The target is a Knr4/Smi1-like domain-containing protein from Deinococcus: MRDIDVTDSEQPVTTAELDHFEQEHNLIIPEVYRAFLLEHNGGSPSPENFKVEMEPRPHTRRSQTKLFGTAVEFFLSLDAEDVSISALWPYVTEGRLQSGMFPIAYCGGDLLCISTRENTLHQIFYWFSEEEYDAQAEGDRNLYFVASSFDTFLDKLYD

The starting design is a 77-residue minibinder: QRRRSDRKEERIEAFRGFLLDLQNPELTEEEREARRRFEDADDDDDFEASYRAYREYREEYYQELYRQLLAERRAAR

Folding the sequences together gives this model.
Amino acid sequence: MRDIDVTDSEQPVTTAELDHFEQEHNLIIPEVYRAFLLEHNGGSPSPENFKVEMEPRPHTRRSQTKLFGTAVEFFLSLDAEDVSISALWPYVTEGRLQSGMFPIAYCGGDLLCISTRENTLHQIFYWFSEEEYDAQAEGDRNLYFVASSFDTFLDKLYD
Amino acid sequence: QRRRSDRKEERIEAFRGFLLDLQNPELTEEEREARRRFEDADDDDDFEASYRAYREYREEYYQELYRQLLAERRAAR
């Protein structure tokens, strides 16, 4: 895993705490993010900025791919009251986030996710909240590919 | 220069507002307008500038949504 500078992490977590959380919430944290949580229980990275290629979609007015600049505000901690997997998980189970997408970061109203789907396993996707309602009948319309892995994603961060 | 703790608090408030918006998904006219400006950008420099304005709007909107909820709870007592 790339070594990045992370501030405002919550109290460190142990493997036992991660195991208990998974059992309590009946979920599986992707192994690469589980490893990240052991090093940094959430927090704000430095550098934090990255780009997303937003291709044309039937529900948008874009006629060509646009390069979209955004930032990780917080990587999600395990179970802090505020910015955490625990806080978001009810919305995942209610289907607001597409099946097979595990949220790992808050990006100023959007989410960064790791795919748990067999065909895109470990790939990083951007969940663009403004297009969610347009995509409700059409699966993945508000999901945009970002990186082939979490480590590749970390290499994309810039000042 | 703003202290790091002040910016952290604002970002946490924005996240709480984001969660409230997820509970009650509704596209306001302000959100539609911000999206239209973002989608209508002609080139990458205009797109980048429009994105920054749009993102700033969303963060402020979520912060205000959360603050309004807290004010409503106090008034209801």

The binder's first helix lies along target F74, V83, L88, Y91 and Y106. Its second reaches the target's R61–R62 loop and the acidic E130, E131 and D134, while its third crosses the target's K66–E73 stretch toward G109 and D110. All structures and outcomes here come from computation, with no experimental measurement. Each variant substitutes binder residues in the baseline, the best design up to that point.

What do D21F and F47V do together? D21, in helix 1, only grazes target R96, while F47, in helix 3, rests on target K66, L67 and F68. The modelled interaction gets much stronger, and this becomes the baseline. F21 packs against target Y133, and V47 keeps only K66. The new aromatic pairing may help, but the two substitutions share the credit.

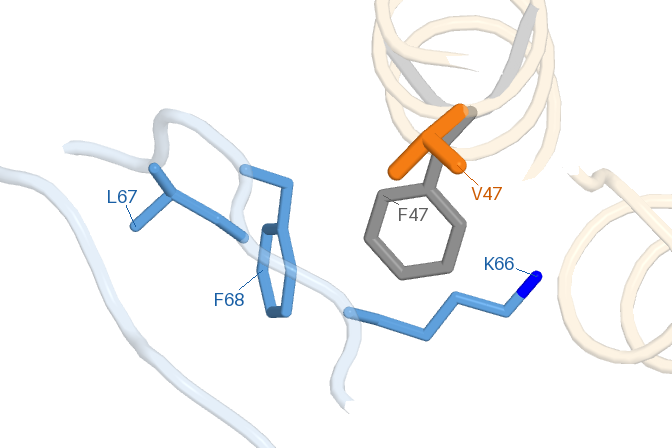
F47V beside target K66, L67 and F68, with the old side chain gray, the new one orange and target residues blue. Throughout, dashed lines are the polar contacts of just the one model drawn; some don't hold up in repeat predictions, and the text doesn't count them.

How does Y51F fare? This helix 3 tyrosine lies on target F68, G69 and T70 and hydrogen-bonds to T70, D110 and Y126. The variant outperforms in silico and is carried forward. F51 still packs on F68 and T70 without those bonds, suggesting that the hydroxyl does not repay the cost of burying it.

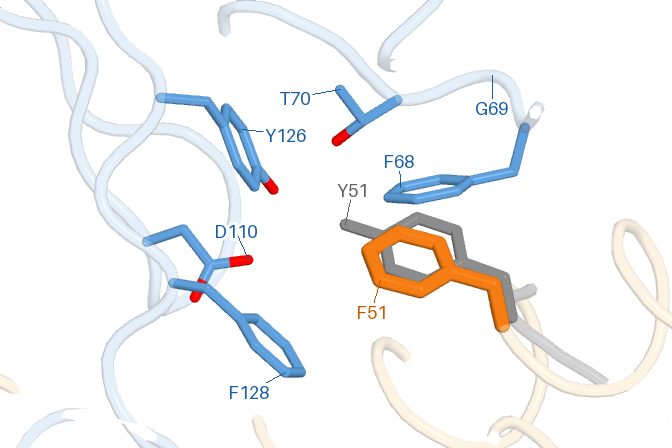
Y51F with target F68, G69, T70, D110, Y126 and F128.

What about Q23R, at the end of helix 1? The glutamine leans on target Y91 and hydrogen-bonds to it. The predicted effect is neutral, so Q23 stays. Arginine makes both contacts too, and its charge seems to add nothing.

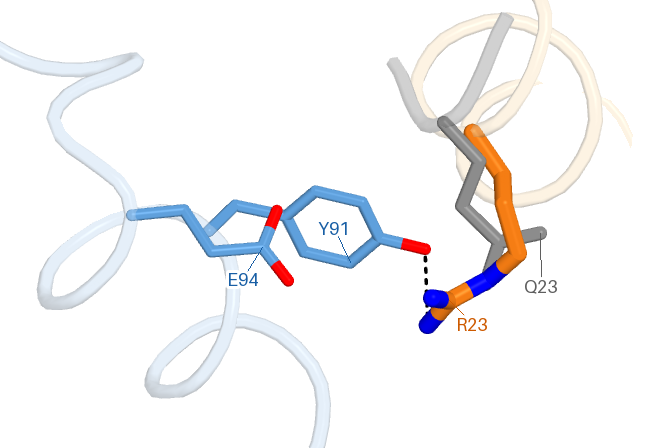
Q23R near target Y91 and E94.

What happens with R58E in helix 3? R58 forms a salt bridge with target D110, packs on G109, and hydrogen-bonds to S129 and the G109 backbone. The variant is far less likely to bind, by the model. E58 loses these contacts and puts a negative charge beside D110, probably turning attraction into repulsion.

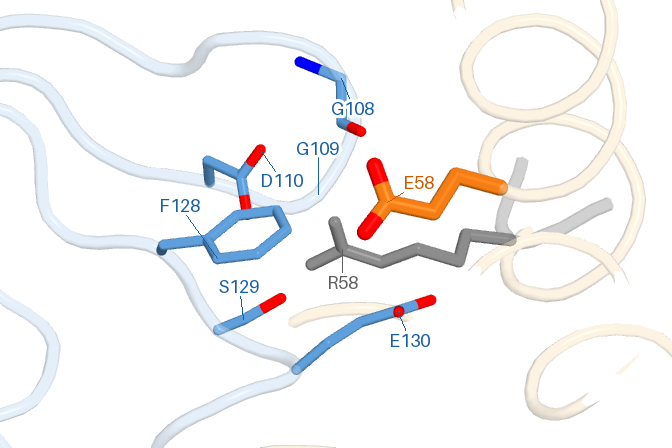
R58E among target G108–D110 and F128–E130.

How do E39L and E48Q compare with the baseline? E39, in helix 2, pairs with target R62 and bonds to K66 through the backbone, though it sits near the like-charged E131. E48, in helix 3, pairs with target K51 and contacts F68 and G69. The combination is inferior by the score. L39 finds target F68 and F128, while Q48 hardly reaches the target. Either lost salt bridge could be responsible.

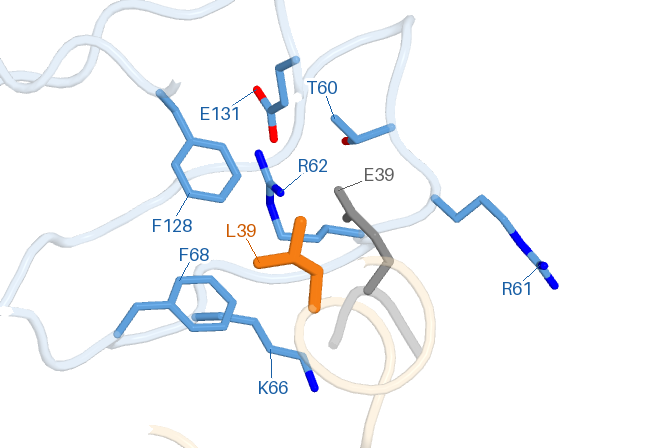
E39L with target T60–R62, K66, F68, F128 and E131.

And R35D with D42N? R35, in helix 2, makes salt bridges to target E131 and D134, while D42, in the following loop, just brushes target K66. The modelled interaction gets much weaker. Neither new residue holds a firm contact. Aspartate seems a poor match for the acidic patch facing position 35, though D42N may also contribute.

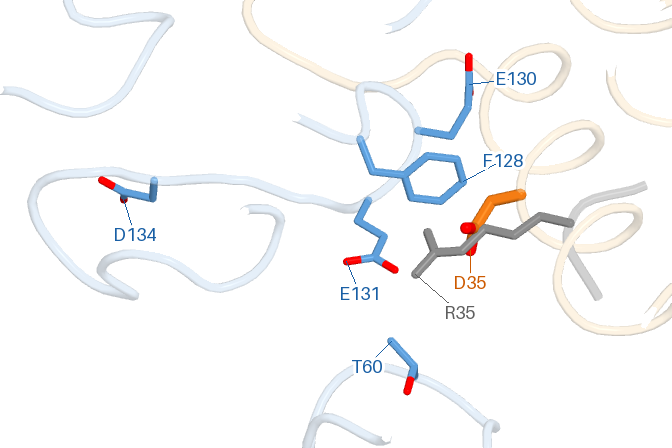
R35D facing target T60, F128, E130, E131 and D134.

What does Q23Y do in place of the glutamine that packs and hydrogen-bonds with target Y91? It underperforms badly in silico. Y23 retains the packing but not the bond, and binder F21 loses target Y133. Since arginine is tolerated, a flexible polar side chain may fit here better than a rigid ring.

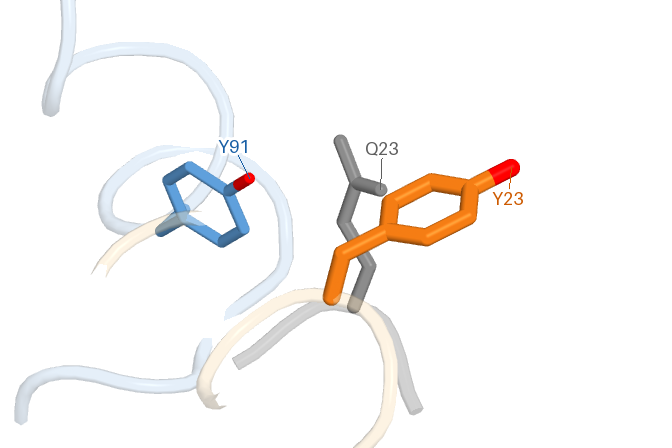
Q23Y next to target Y91.

What is the effect of F15A? This helix 1 ring sits against target D82, V83 and Y106. The predicted effect is strongly negative. A15 lies near target F74, V83 and Y106, but a methyl group presumably cannot fill the ring's space. Binder R16 also loses its salt bridge to target D82.

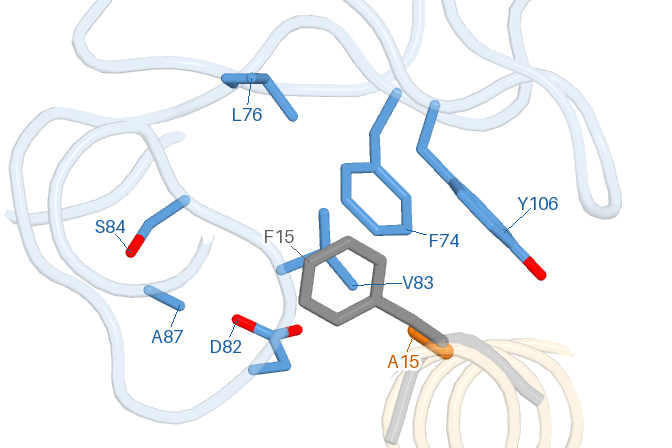
F15A amid target F74, L76, D82–S84, A87 and Y106.

Does Y62S matter, when this helix 3 tyrosine touches only target G109? The variant is less likely to bind, by the model. Serine makes no lasting contact, and binder R58 loses its bridge to target D110. The ring may both cover the glycine and steady the arginine.

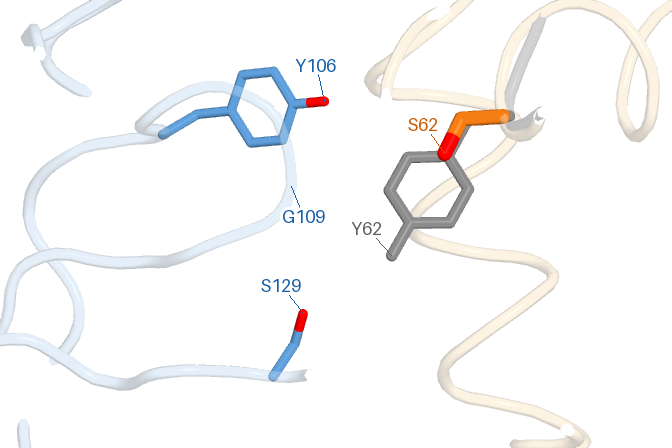
Y62S with target Y106, G109 and S129.

What comes of E31H in helix 2? E31 rests against target E130, acid beside acid. The variant is superior by the score and becomes the baseline. H31 keeps the packing and hydrogen-bonds to E130, plausibly replacing repulsion with attraction. Binder Q23 loses its bond to target Y91 here, so that bond alone is unlikely to explain the Q23Y result.

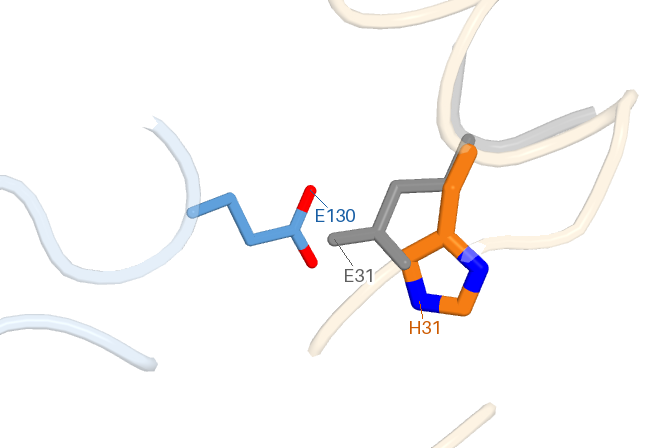
E31H beside target E130.

How does D42A do? In this baseline, the loop aspartate has a backbone hydrogen bond to target Q64. The modelled interaction gets far weaker. A42 loses that bond and merely skims target K66. Alanine has the same backbone, so the contacts explain little. Aspartate may help shape the loop, which would also fit the variant containing D42N.

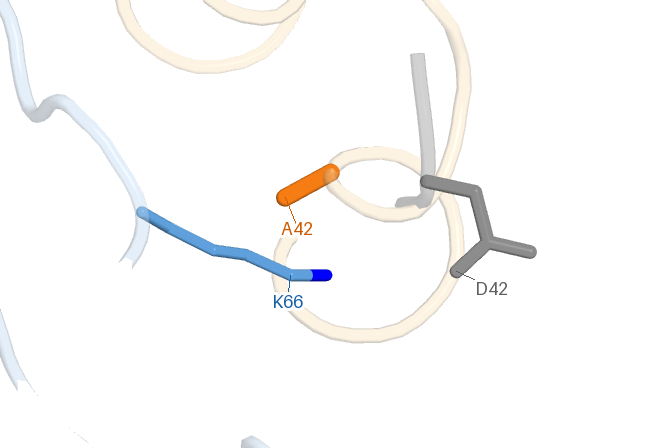
D42A near target K66, with the old binder overlaid on the new pose.

What if E39L is paired with V47F? E39 bridges to target R62, and V47 touches target K66. The pair underperforms in silico. F47 regains target L67 and F68, while L39 packs on target F128 and E131 and keeps only a backbone bond to R62. Both E39L variants lose the salt bridge and do worse, which points to E39 without isolating it.

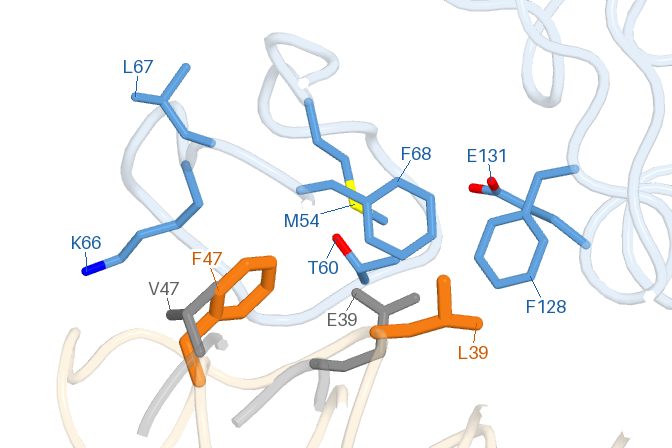
E39L and V47F with target M54, T60, K66–F68, F128 and E131.

Where does F18S lead? F18, in helix 1, covers target Y106, G109 and L111. The result is far inferior by the score. Serine reaches only Y106, and neighboring binder L19 loses target A87 and L88. A small polar group probably leaves this hydrophobic patch underfilled.

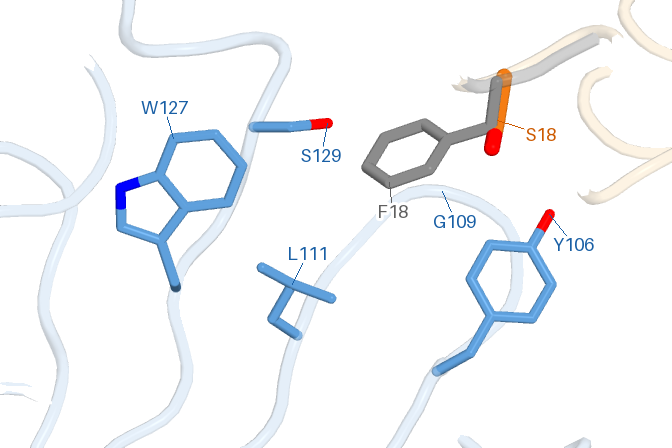
F18S with target Y106, G109, L111, W127 and S129.

What of F38L together with A41L? F38, in helix 2, nestles against target M54, K66 and F68, and loop residue A41 makes a backbone bond to K66. The predicted effect is sharply negative. Neither leucine keeps a stable contact. Lost ring packing or extra bulk in the loop could be the cause.

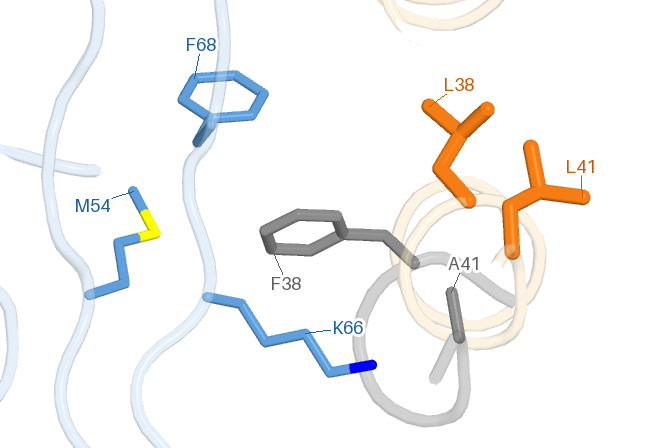
F38L and A41L beside target M54, K66 and F68.

How does R58Y fare, with the arginine now bridging to target D110 and resting on E130? It is much less likely to bind, by the model. Y58 packs and hydrogen-bonds with E130 but leaves D110 behind. Both tyrosine and glutamate fall well short here, so positive charge appears to matter.

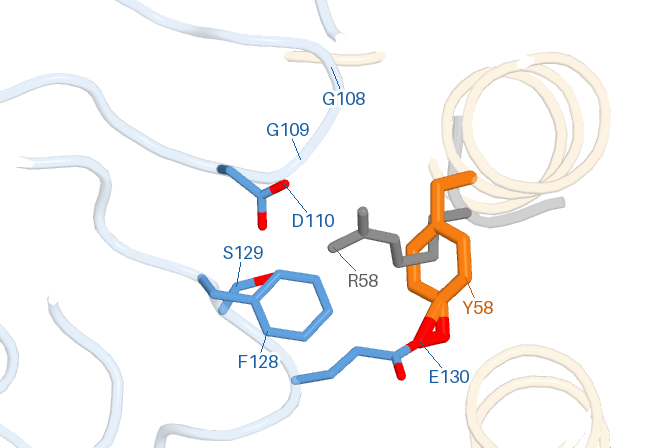
R58Y among target G108–D110 and F128–E130.

And Y54L in helix 3? The tyrosine packs on target F128 and E130 and hydrogen-bonds to the latter. The modelled interaction is about unchanged, and Y54 stays. Leucine keeps only the E130 packing, suggesting that the ring and hydroxyl are dispensable.

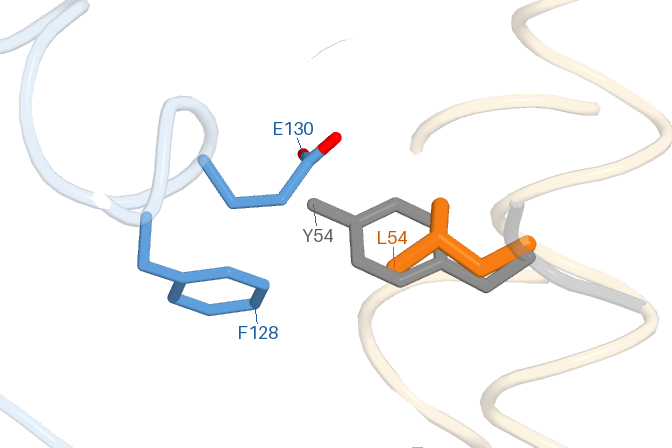
Y54L beside target F128 and E130.

The best design carries D21F, E31H, F47V and Y51F, and is far superior to the start by the score, with a confidently predicted interface: QRRRSDRKEERIEAFRGFLLFLQNPELTEEHREARRRFEDADDDDDVEASFRAYREYREEYYQELYRQLLAERRAAR

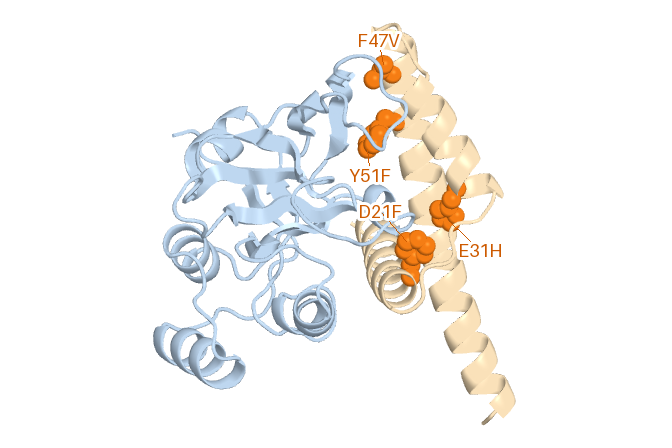
The whole final complex, with the target pale blue, the binder pale orange and side chains that differ from the start as orange spheres.

For this target, the predictions favor large hydrophobic side chains at binder positions 15 and 18, around target V83, Y106 and L111. They also favor a ring at 62 over target G109, and phenylalanine over tyrosine at 51 against target F68. Binder F21, V47 and F38 belong to the best design, though each was changed only alongside another residue.

Facing the target's acids, the model prefers binder R58 at D110, H31 at E130 and probably R35 near D134. It keeps D42 in the binder's loop and, less certainly, E39 and E48 opposite target R62 and K51. Binder position 23 accepts glutamine or arginine, and 54 accepts tyrosine or leucine. The predictions argue against shrinking the binder's rings at 15, 18 and 62, putting tyrosine at 23 or 58, and setting acidic side chains against the target's own.